Interviewer: The target is a GGDEF domain-containing protein from Anaeromicrobium sediminis: MKKINDTYGHQVDDQVIIKISKLLTDICRETDYVGRYGGEEFLVVLTDNNEDGAKNFSERFRREVENLDFGLPTQVTVSGGVKTYENESAEEMIKLADGALYEAKERGRNCIISA

The starting design is a 76-residue minibinder: SILEIYLKAASYLDSLSEQEKQGKNVSEAKKLIKKILLLIKKGDPDFIEALEEFRKYVKENNIELEDKAIVFAFRI

How does it sit?

Designer: All structures and outcomes here are predictions, with no measurements behind them. The binder's strand, residues 70 to 75, hydrogen-bonds to target strands on both sides, setting its Phe72 and Phe74 among hydrophobic side chains. Its first helix lies against target Tyr33 and Val45, its second against the loop around Thr31. Each step edits the template, the best design so far.

Interviewer: What does Y6N+I76H do?

Designer: It ranks far worse. Binder Tyr6 hydrogen-bonded to the target's Thr31 backbone, and Ile76 met a hydrophobic patch around target Ile20. No reliable pose emerges, so neither polar replacement can be singled out.

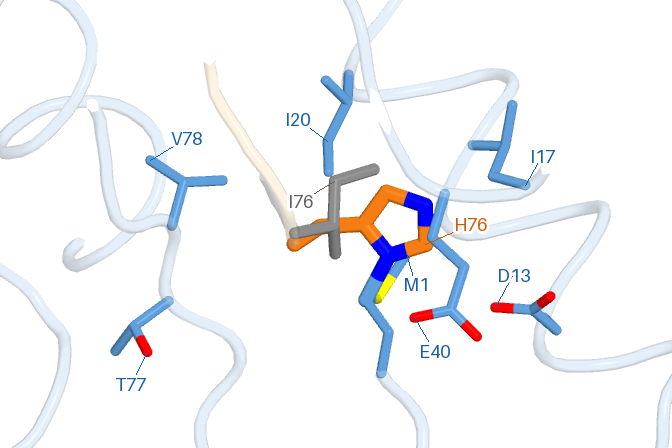
I76H near target Ile17, Ile20 and Glu40, with the old side chain gray, the new orange and target residues blue. Each close-up shows one of several predicted models, with close polar atoms joined by dashes; the description keeps to bonds found in a majority of the models.

Interviewer: And D67P+I70V?

Designer: That comes out ahead and becomes the template. In the binder's loop, Pro67 rests against target Tyr85, which aspartate only grazed. Val70 keeps the backbone bond to target Leu46 and adds contact with Ala54. Either edit could be responsible.

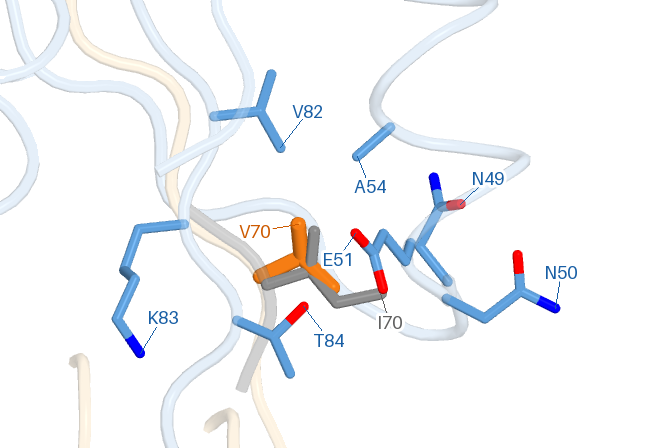
I70V near target Asn50, Ala54 and Thr84.

Interviewer: What about L13Y, in the first helix?

Designer: Predicted binding is much stronger, and the edit is kept. Leucine touched target Asp48; tyrosine hydrogen-bonds to it and also reaches Thr47. A ring with a hydroxyl probably suits this polar loop. Binder Lys34 also gains a salt bridge to target Glu30.

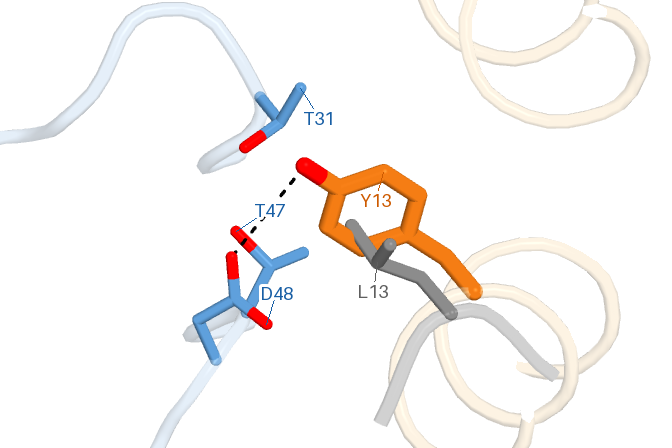
L13Y beside target Thr31, Thr47 and Asp48.

Interviewer: How does Y6R+R75M fare?

Designer: It is a much poorer predicted binder. Arg6 hydrogen-bonds to target Tyr33 but loses Thr31 and Val45. Met75 preserves the strand pairing, yet being neutral cannot keep the salt bridge to target Glu41. Both losses may matter.

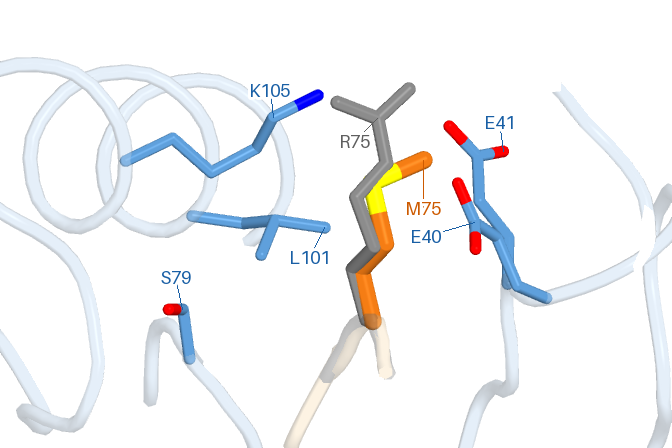
R75M among target Glu40, Glu41, Leu101 and Lys105.

Interviewer: And V70Y+V71L, in the strand?

Designer: The modelled interface deteriorates. Tyr70 adds contacts, including a hydrogen bond to the target's Glu51 backbone, while Leu71 trades target Val45 and Met93 for Tyr85. The gains may not repay that lost hydrophobic fit.

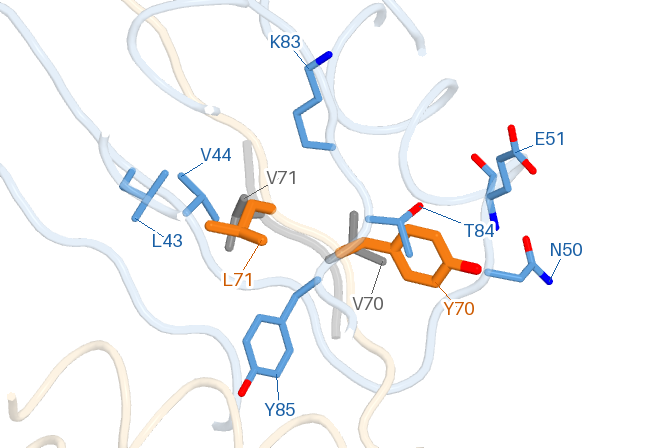
V70Y+V71L near target Leu43, Glu51 and Tyr85.

Interviewer: What happens with Y6L+L7W?

Designer: It falls far behind in the prediction. Leu6 retains only target Tyr33, and the bulky Trp7 leaves target Val45 for Glu86, Asn87 and Met93. Neither helix position now touches Val45, which may be the cost.

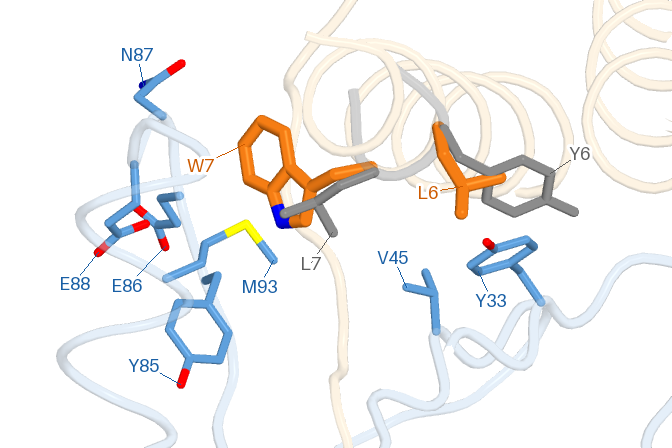
Y6L+L7W near target Tyr33, Val45, Tyr85 and Met93.

Interviewer: And K8D+A73L?

Designer: This step ranks worse. Binder position 8 hardly meets the target either way. Leu73 extends beyond target Ala97 to Tyr37, Leu43, Asp98 and Leu101, possibly crowding the site, though the pair leaves the cause open.

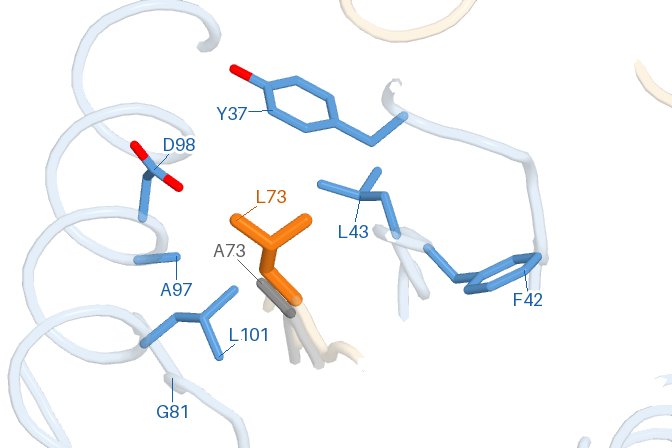
A73L among target Tyr37, Leu43, Ala97 and Leu101.

Interviewer: What of L37M+K68R?

Designer: It is a better predicted binder, and both edits carry forward. Met37 touches target Thr31 as leucine did, while Arg68 gives up target Thr84 and only brushes Tyr85. Binder Leu7 gains target Ile94, but the contacts offer no clear explanation.

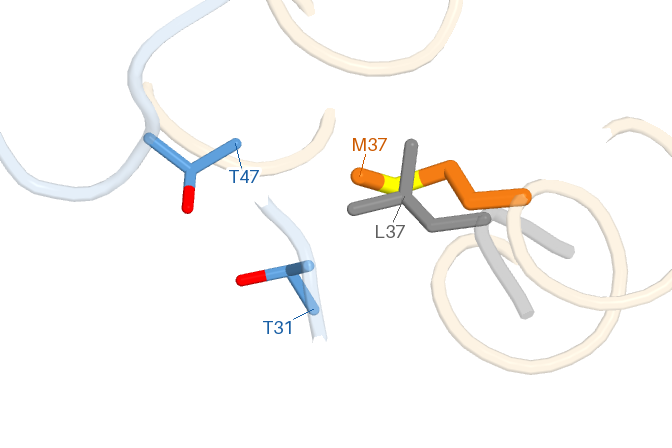
L37M beside target Thr31 and Thr47.

Interviewer: How about Y6V+V71Q?

Designer: Predicted binding is much weaker. Val6 cannot make tyrosine's hydrogen bond. Gln71 leaves the hydrophobic site formed by target Leu43, Val45 and Met93 and pairs with Leu46, as binder Val70 did. That suggests the strand has slipped out of register.

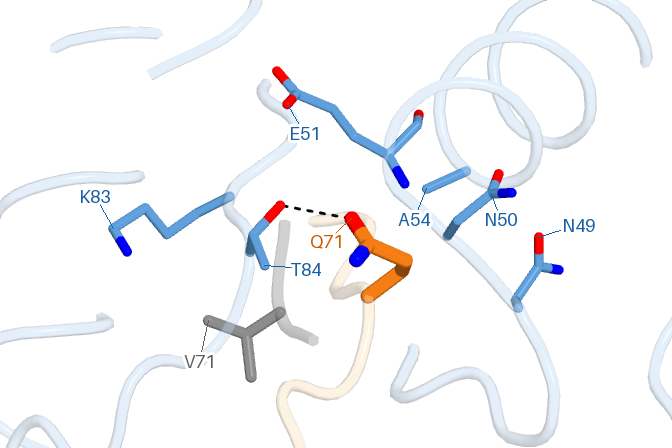
V71Q near target Asn50, Glu51 and Thr84, with the old binder laid onto the new pose.

Interviewer: And V70I+F74P?

Designer: It ranks far worse. Ile70 touches more of the target, but Pro74 loses target Ile20, Leu24 and Val78, which phenylalanine reached. The backbone bond to target Phe42 survives, so an underfilled pocket is a plausible cause.

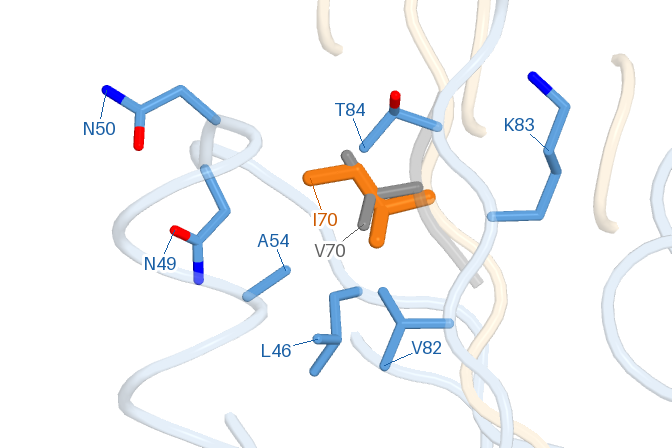
V70I near target Leu46, Asn50 and Ala54.

Interviewer: What does Y6I+F74L give?

Designer: A poorer predicted binder. Ile6 keeps the hydrophobic contacts without the bond to target Thr31. Leu74 holds target Leu24, Phe42 and Phe61 but misses Ile20, Val44 and Val78. Hydrophobicity alone seems insufficient to replace this pair of rings.

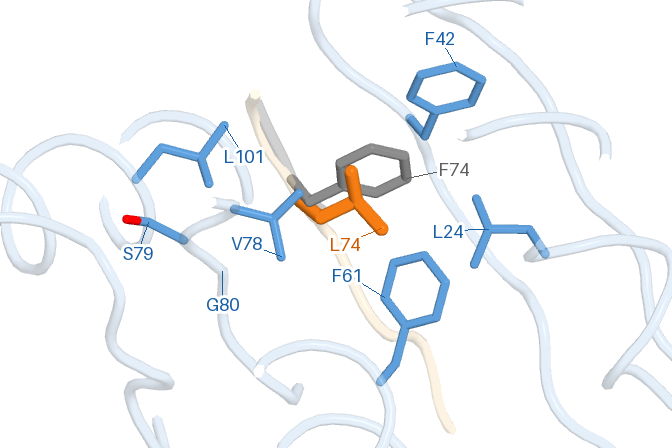
F74L among target Leu24, Phe42, Phe61 and Val78.

Interviewer: And L7Y on its own?

Designer: The modelled interface deteriorates sharply. Leucine nestled among target Val45, Ala90, Met93 and Ile94; tyrosine keeps only Ala90 and Met93. Like tryptophan earlier, it may be too large to settle against Val45.

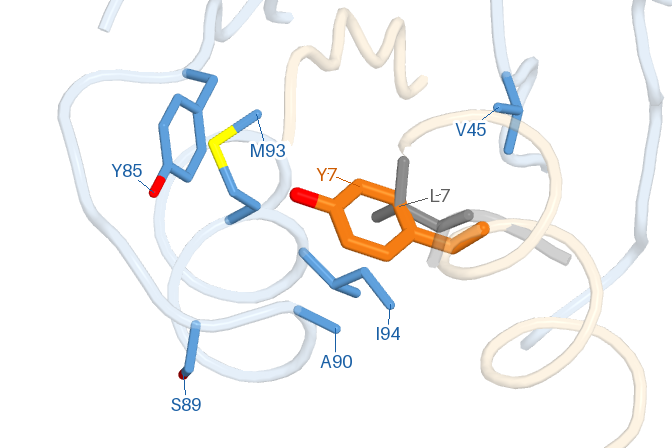
L7Y near target Val45, Ala90, Met93 and Ile94.

Interviewer: What about I76V, at the binder's tip?

Designer: It ranks about the same, so the template stays. The shorter valine keeps target Ile20 and loses Val16, a contact that apparently contributes little.

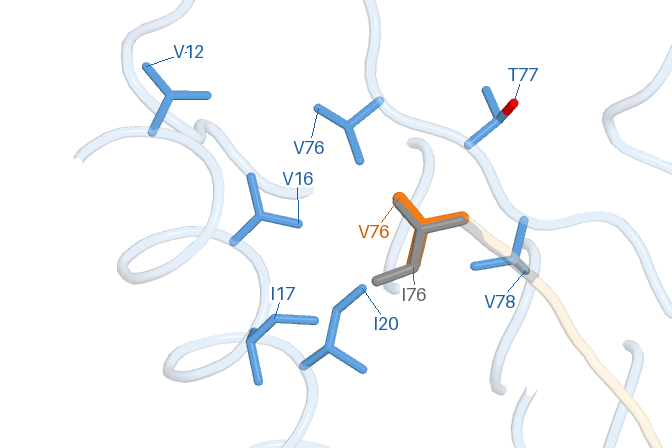
I76V beside target Val16 and Ile20.

Interviewer: How does P67I+R75H do?

Designer: It comes out far behind in the prediction. Ile67 still touches target Tyr85. His75 hydrogen-bonds to target Glu40, but arginine's salt bridges to Glu40 and Glu41 are gone. Histidine is mostly neutral, so lost charge is a likely factor, although removing proline may also loosen the loop.

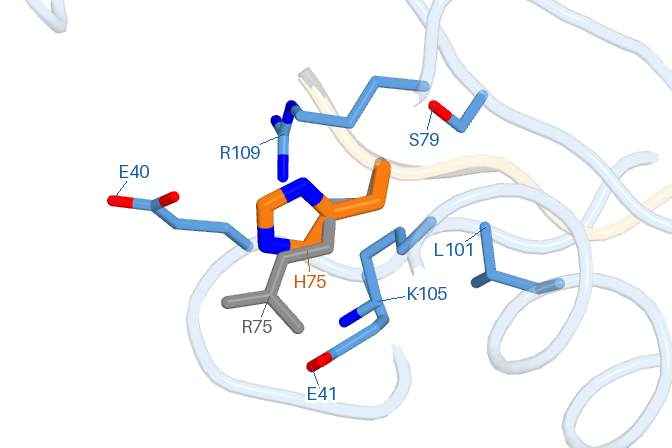
R75H near target Glu40, Glu41 and Lys105.

Interviewer: And R68A?

Designer: Predicted binding is far weaker. Both side chains merely skim target Tyr85, so their contacts don't explain it. Nearby, binder Val71 loses target Val45, hinting at an indirect effect on the strand.

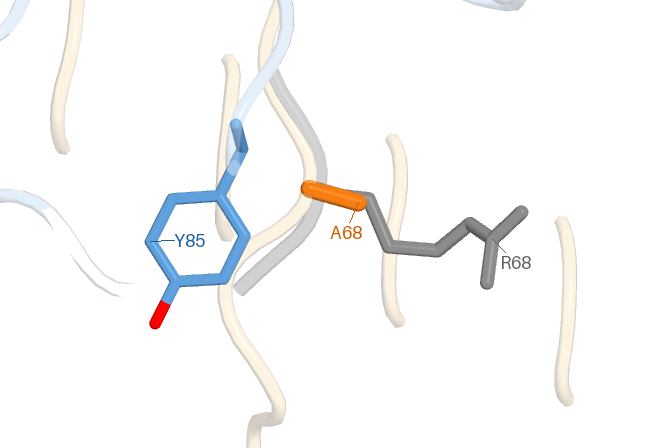
R68A beside target Tyr85.

Interviewer: What happens with L3V+F74P?

Designer: It ranks worse. Val3 keeps most of leucine's neighbours, losing target Gly35. Pro74 again falls short of target Ile20, Leu24 and Val78, consistent with that pocket favoring a large ring, though no step isolates it.

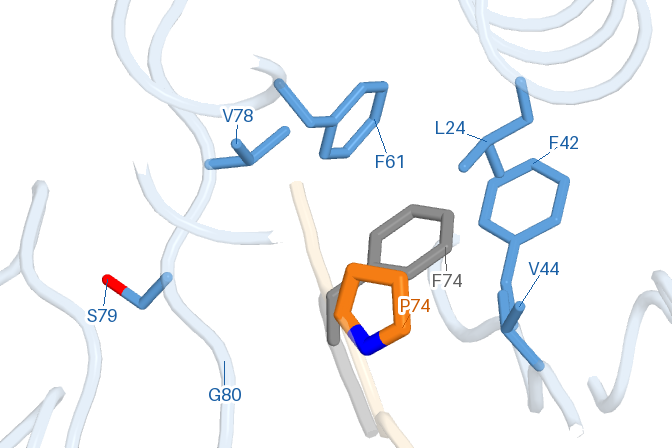
F74P among target Leu24, Phe42, Val44 and Phe61.

Interviewer: And A73L alone?

Designer: It is a far poorer predicted binder. Alanine touched target Tyr37 and Ala97; leucine adds Leu43, Asp98 and Leu101, while binder Val71 loses target Val45. Here the loss belongs to this edit, probably because extra bulk disturbs the strand's seating.

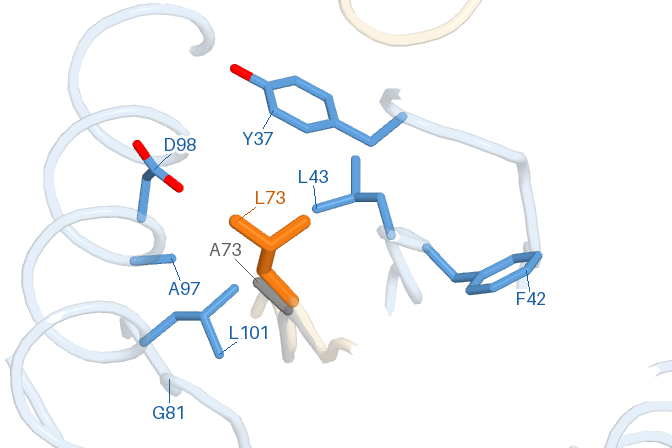
A73L near target Tyr37, Ala97, Asp98 and Leu101.

Interviewer: Which design is best overall?

Designer: The one carrying L13Y+L37M+D67P+K68R+I70V, which ranks far better than the start and has a confidently predicted interface: SILEIYLKAASYYDSLSEQEKQGKNVSEAKKLIKKIMLLIKKGDPDFIEALEEFRKYVKENNIELEPRAVVFAFRI

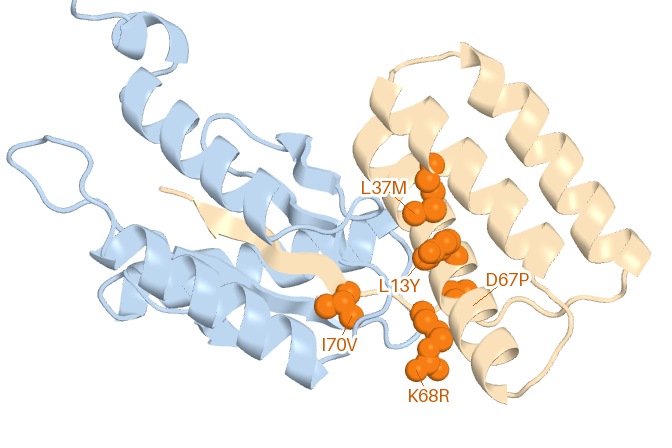
The whole final complex, target pale blue and binder pale orange, with side chains that differ from the start as orange spheres.

Interviewer: What does this target want from a binder?

Designer: The predictions favor a strand paired on both sides, with compact valines at 70 and 71, a small Ala73, and Phe72 and Phe74 filling hydrophobic space. Binder Arg75 supplies positive charge for target Glu40 and Glu41, while position 76 accepts isoleucine or valine.

On the binder's first helix, they favor Tyr6 for its ring and hydrogen bond, Leu7 for fit, and Tyr13, the clearest single gain, beside the target's polar loop. Pro67 and Met37 have support only from paired edits, and Arg68 beats alanine for unclear reasons. They argue against added bulk at binder positions 7 and 73 and, on evidence from paired edits, against a polar residue at 71, a smaller one at 74, a neutral one at 75 or replacing Tyr6.